The target was the ribosome-associated heat shock protein Hsp15.

Target sequence: MRLDKFLWFTRLTKTRTLAQALAAEGHLRIDGRAVDRAHAEVRVGQVLSFPLHGRVRVLRVLALPARRGSAPEAQACYDDLAPPPQAANVSQQAASD

Starting binder sequence: QIKKFKSFEEFSKETKEVMRKKYGLSEKEEILLDAFLSHFWLFVKKNGGYVNFDKLISGARNFIENGIFTEKFYSQ

Folding the sequences together gives this model.
Amino acid sequence: MRLDKFLWFTRLTKTRTLAQALAAEGHLRIDGRAVDRAHAEVRVGQVLSFPLHGRVRVLRVLALPARRGSAPEAQACYDDLAPPPQAANVSQQAASD
Amino acid sequence: QIKKFKSFEEFSKETKEVMRKKYGLSEKEEILLDAFLSHFWLFVKKNGGYVNFDKLISGARNFIENGIFTEKFYSQ
Repeated sequence: MRLDKFLWFTRLTKTRTLAQALAAEGHLRIDGRAVDRAHAEVRVGQVLSFPLHGRVRVLRVLALPARRGSAPEAQACYDDLAPPPQAANVSQQAASD
Repeated sequence: QIKKFKSFEEFSKETKEVMRKKYGLSEKEEILLDAFLSHFWLFVKKNGGYVNFDKLISGARNFIENGIFTEKFYSQ
């Protein structure tokens, strides 16, 4: 499945334009390999990592959506491996204590 | 301590060895560490391969535990 569609259909981005930009910036990685094309292939079982709003998201692909569905449908398509994202101003409080 | 790394492979190998020794890492934590190092290397490379190693280790732990990553890594 195209990377830009995956990002948009799974609601990882708010807009299709942001999904295309994120996929083309060269900062997103699939299984540790940088991609720089919005049409890069995404497959089930791959690990995606990418910067978003000052954070690095890390997720495993569980399914490939056929449409931009509801939030529950979208979240079922991946396993979010990083700790729950809090506001970007959450400094290292829990780990540093 | 400031360290200089010539390649991602060297950077990744040494950092992983220290992280495993200091904390022990589950399979999930290994995946998170790989992601952290891959993205953090862009910053280290932009700095000529130089990094404060103690801050690197602390930053990796903070990412694994809290999902926190500095924006400066990508906003140069």

All structures and effects described here are a model's predictions, plausible but untested by experiment.

The first design changed binder His39 to Phe, Asn62 to Ser and Gly67 to Ile, and predicted binding fell sharply. His39, on the second helix, had touched target Arg29 and Val56 and hydrogen-bonded to Ser49. A phenyl ring cannot make such bonds, a possible cause, although the variant could not be placed reliably. The starting binder remained the working design.

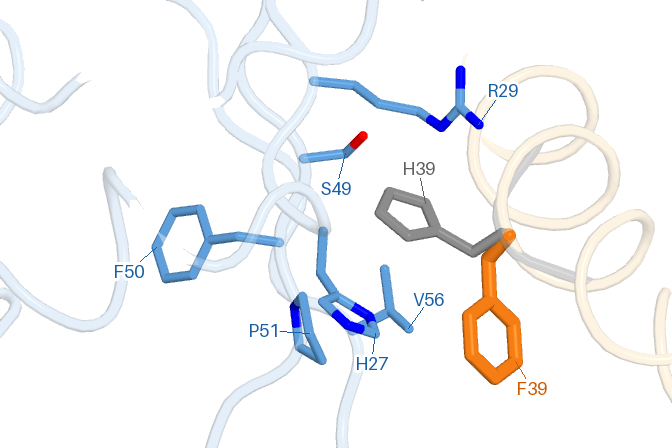
Binder His39 (gray) to Phe (orange), overlaid on the earlier pose, with target Arg29, Ser49 and Val56 in blue. The close-ups each come from a single predicted structure, whose polar contacts are dashed; the text goes by what most predictions agree on, which may be fewer bonds.

Replacing Leu32 with Ile, Phe69 with Leu and Tyr74 with Thr was expected to hurt greatly. Leu32 had rested against target Val58, Leu81 and Ala82, and Phe69 against target Val56. Reshaping these nonpolar contacts may have spoiled the fit, but no dependable complex emerged.

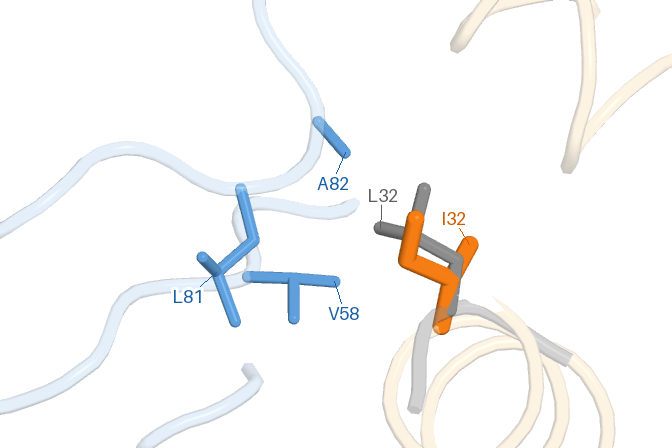
Leu32 to Ile, with target Val58, Leu81 and Ala82.

With Ala35 to Leu, Ile64 to Trp and Glu71 to Lys, the modelled interaction became much weaker. Ala35 had sat against target Val58, where leucine may not fit, while the other two made little or no contact. The new arrangement was uncertain.

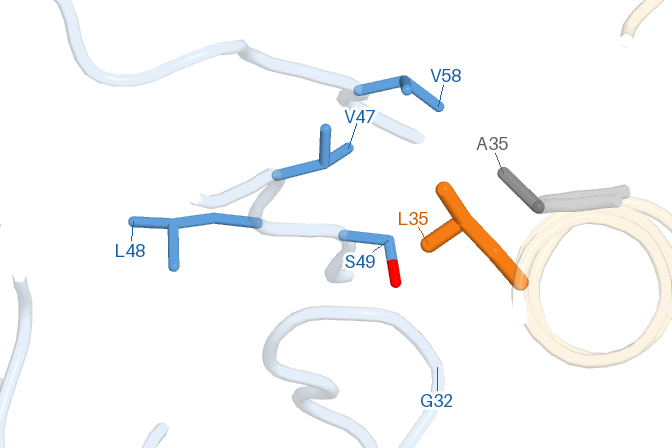
Ala35 to Leu, with target Val47, Ser49 and Val58.

Arg61 to Trp, Asn66 to Val and Phe69 to Ile were predicted to diminish binding severely. Only Phe69 had made substantial contact, with target Val56. Losing its ring was a plausible cause, though the binder's position was unresolved.

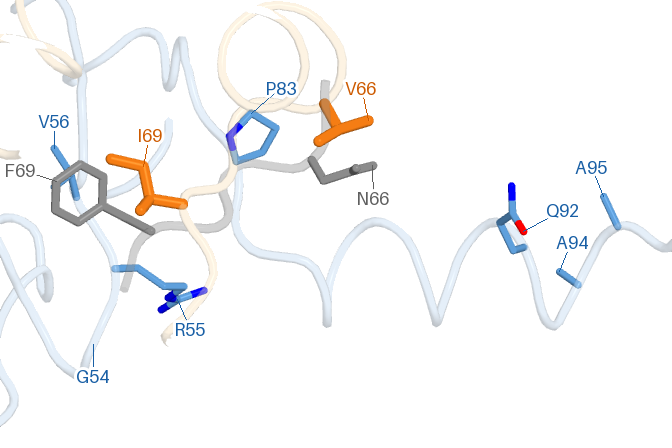
Asn66 to Val and Phe69 to Ile, with target Val56 and Pro83.

The next design paired Leu32 to Phe with Glu65 to Lys and was expected to hurt badly. It had no reliable placement, but a rigid ring may have been too bulky for leucine's place beside target Val58 and Leu81.

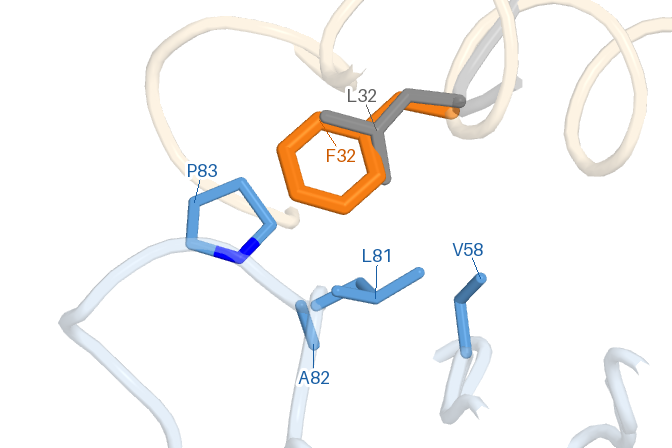
Leu32 to Phe, with target Val58, Leu81 and Ala82.

Ser38 to Asp, Leu42 to Phe and Tyr50 to Ile strengthened the modelled interaction, and all three entered the working design. Like serine, Asp38 lay against target Arg29, whose positive charge may favor a carboxylate. Position 42 lost a faint contact with target His27, and position 50 made no lasting contact before or after. No replacement could be credited alone.

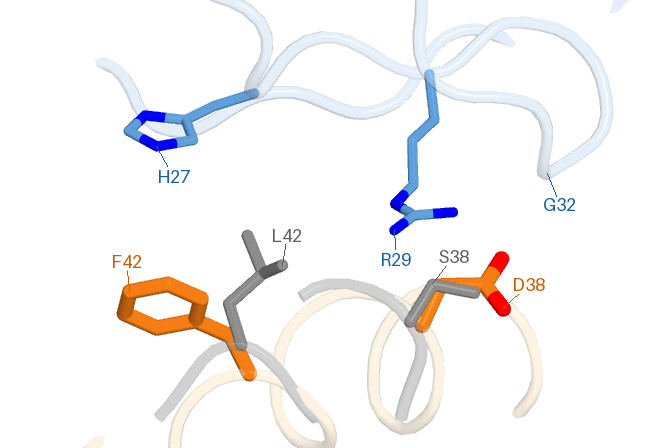
Ser38 to Asp and Leu42 to Phe, with target His27 and Arg29.

On this background, Ile31 to Arg and Phe63 to Ile greatly reduced predicted binding. Ile31 had met target Val47 and Leu81, and Phe63 target Val56 and Val58. A charge and a smaller side chain probably suited this nonpolar surface poorly, though no trustworthy structure resulted.

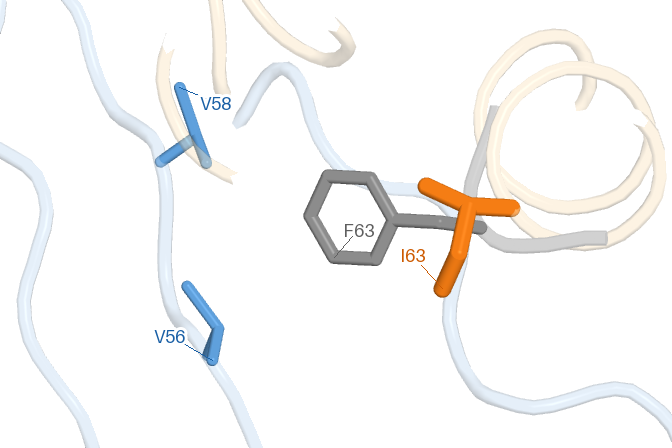
Phe63 to Ile, overlaid on the earlier pose, with target Val56 and Val58.

Thr15 to Ile, Leu32 to Ala and Ile68 to Glu left the modelled interaction far weaker. Ala32 only grazed target Leu81, giving up Val58 and Ala82. New salt bridges, from binder Glu27 to target Arg60 and binder Lys28 to target Asp79, apparently could not compensate.

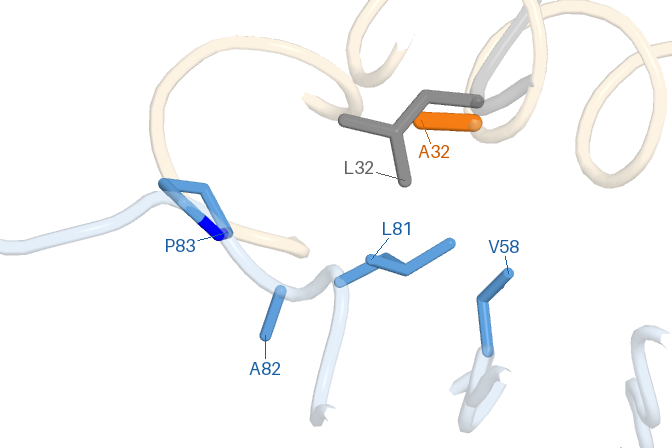
Leu32 to Ala, with target Val58, Leu81 and Ala82.

A design carrying His39 to Phe, Glu65 to Lys and Gly67 to Asn was predicted to bind much less well. Phe39 touched target Ser49, Phe50, Pro51 and Val56, but lost the Ser49 hydrogen bond and the Arg29 contact. Binder Phe63 also parted from target Val58. These losses seemingly outweighed new hydrogen bonds from Asn67 to the target backbone at Ala82 and Pro83.

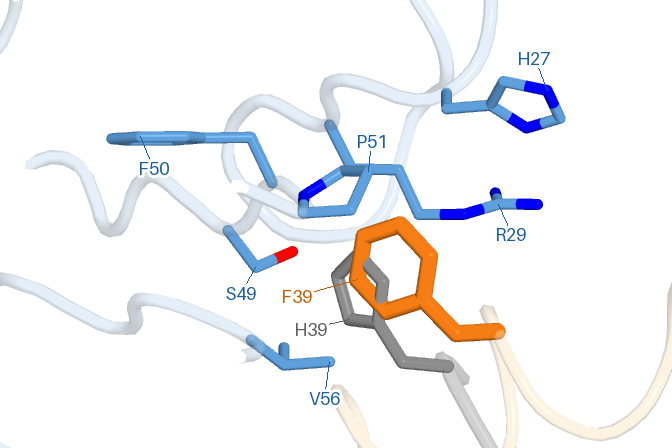
His39 to Phe, with target Arg29, Ser49, Phe50 and Pro51.

Phe11 to Met, His39 to Val and Gly67 to Lys were expected to hurt severely. The complex was too uncertain to interpret, but valine's short, nonpolar side chain could not reproduce histidine's hydrogen bond to target Ser49.

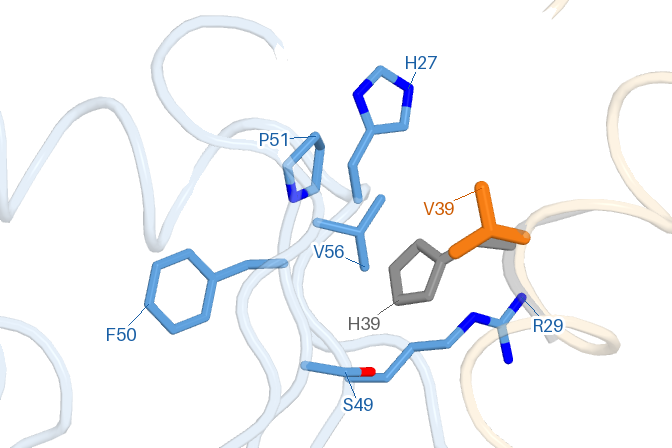
His39 to Val, overlaid on the earlier pose, with target Arg29, Ser49 and Val56.

After Asp38 to Ser and Phe63 to Ala, the modelled interaction weakened greatly. Ser38 stayed against target Arg29 and hydrogen-bonded to it through the binder backbone, but Ala63 no longer reached target Val56 and Val58, and the binder shifted. Since serine had served in the starting design, the missing ring was the likelier main cause.

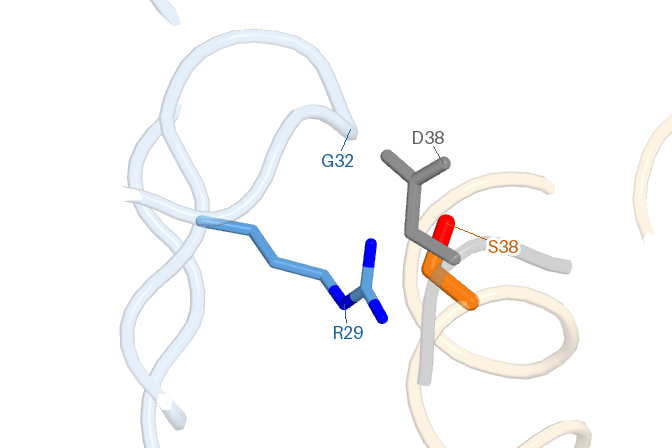
Asp38 to Ser, with target Arg29 and Gly32.

Lys28 to Ile, Ala35 to Gln and Phe69 to Gln sharply diminished predicted binding. The original residues had contacted target Leu81, Val58 and Val56, respectively. Polar glutamines may have matched the two valines poorly, but the model settled on no clear arrangement.

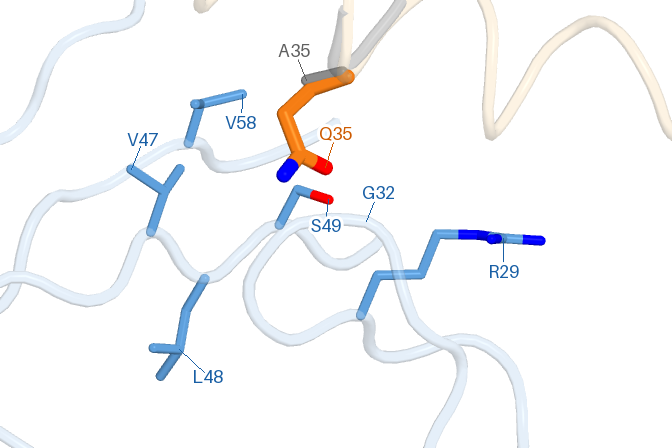
Ala35 to Gln, overlaid on the earlier pose, with target Val47, Ser49 and Val58.

Asp38 to Thr with Gly67 to Asn was expected to hurt, though less drastically. Asn67 gained hydrogen bonds to target Arg55 and Pro83. However, the uncharged Thr38 only brushed target Arg29, and binder His39 lost contact with it, suggesting that the arginine mattered more than the gains in the loop.

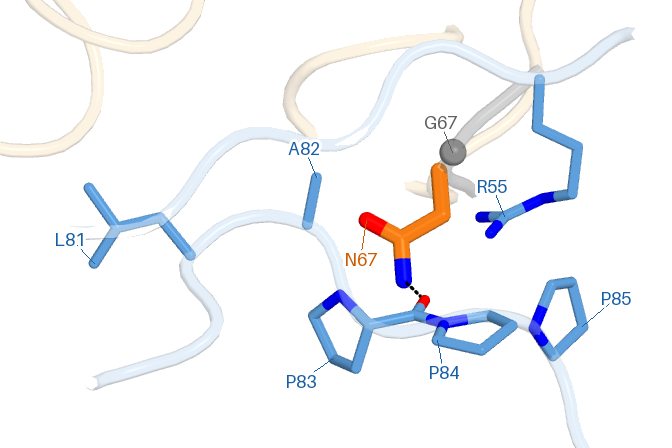
Gly67 to Asn, with target Arg55, Ala82, Pro83 and Pro85.

With Leu32 to Trp, Glu65 to Ile and Asn66 to Leu, the modelled interaction became far weaker. The binder docked differently: Trp32 met target Val47, while Leu66 lay against target Val58, Leu81 and Pro83. Tryptophan may have been too large for leucine's site.

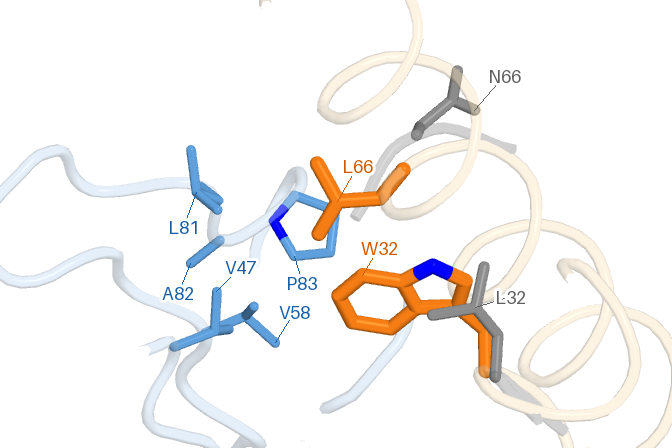
Leu32 to Trp and Asn66 to Leu, with the old binder overlaid on the new pose beside target Val47, Val58 and Leu81.

Glu17 to Lys, Asp38 to Gln and Glu65 to Phe were predicted to boost binding and joined the working design. Gln38 still lay against target Arg29, position 65 still only skimmed target Pro83, and position 17 had no lasting contact. The contacts did not explain the gain.

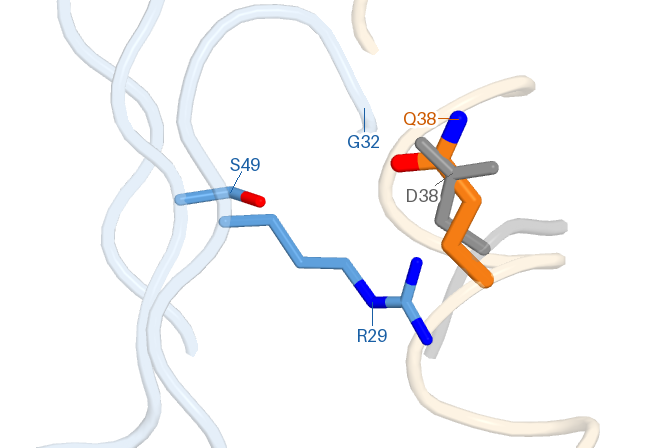
Asp38 to Gln, with target Arg29, Gly32 and Ser49.

Gln38 to Asp and Phe40 to Tyr were expected to help, and both were kept. Asp38 restored a negative charge beside target Arg29, while position 40 remained without a stable target contact. Binder His39 lost target Phe50 but gained a hydrogen bond to the Ser49 backbone, and binder Phe73 settled against target His27 and Pro51. Either replacement could have prompted these adjustments.

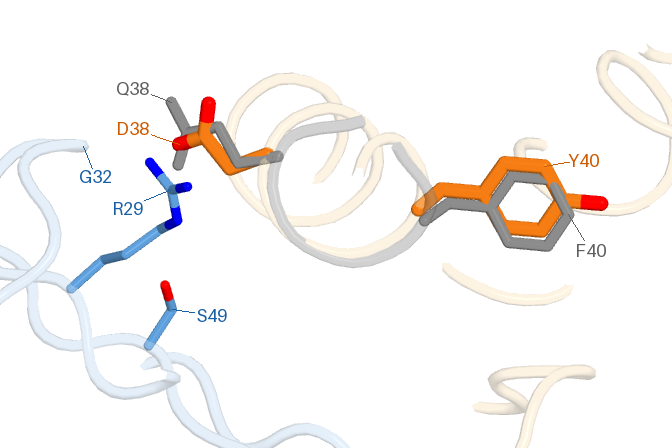
Gln38 to Asp and Phe40 to Tyr, with target Arg29, Gly32 and Ser49.

This design was the best overall, with predicted binding far better than at the start. It carried Glu17 to Lys, Ser38 to Asp, Phe40 to Tyr, Leu42 to Phe, Tyr50 to Ile and Glu65 to Phe.

Final binder sequence: QIKKFKSFEEFSKETKKVMRKKYGLSEKEEILLDAFLDHYWFFVKKNGGIVNFDKLISGARNFIFNGIFTEKFYSQ

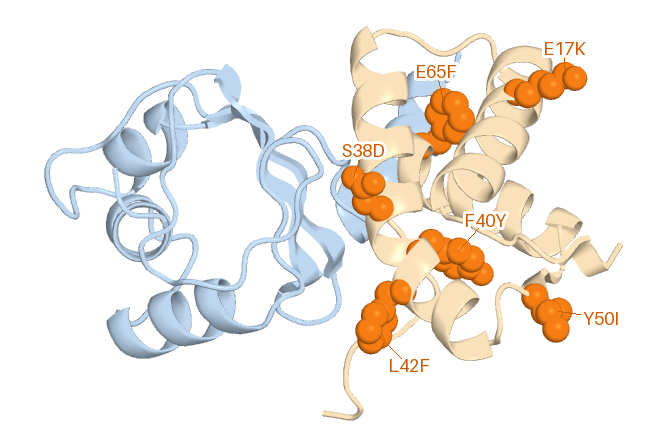
The final complex, with the target pale blue, the binder pale orange and the replaced side chains as orange spheres.

The predictions favor a binder that covers target Val47, Val56, Val58 and Leu81 with closely fitted nonpolar groups: Ile31, Leu32, a small Ala35, the rings of Phe63 and Phe69, and probably the hydrocarbon stem of Lys28. Beside this patch, they favor His39 for hydrogen bonding to target Ser49, and a polar residue at binder position 38 against target Arg29. Aspartate appeared best there, though glutamine also featured in an improvement. In the final model, binder Phe42 and Phe73 added aromatic contacts with target His27.

Because replacements always came in groups, these preferences are inferences. The predictions argue against reshaping binder Leu32, enlarging Ala35, placing a charge at position 31, making position 39 nonpolar or removing the rings at 63 and 69. Extra salt bridges or loop hydrogen bonds did not rescue designs that gave up central contacts.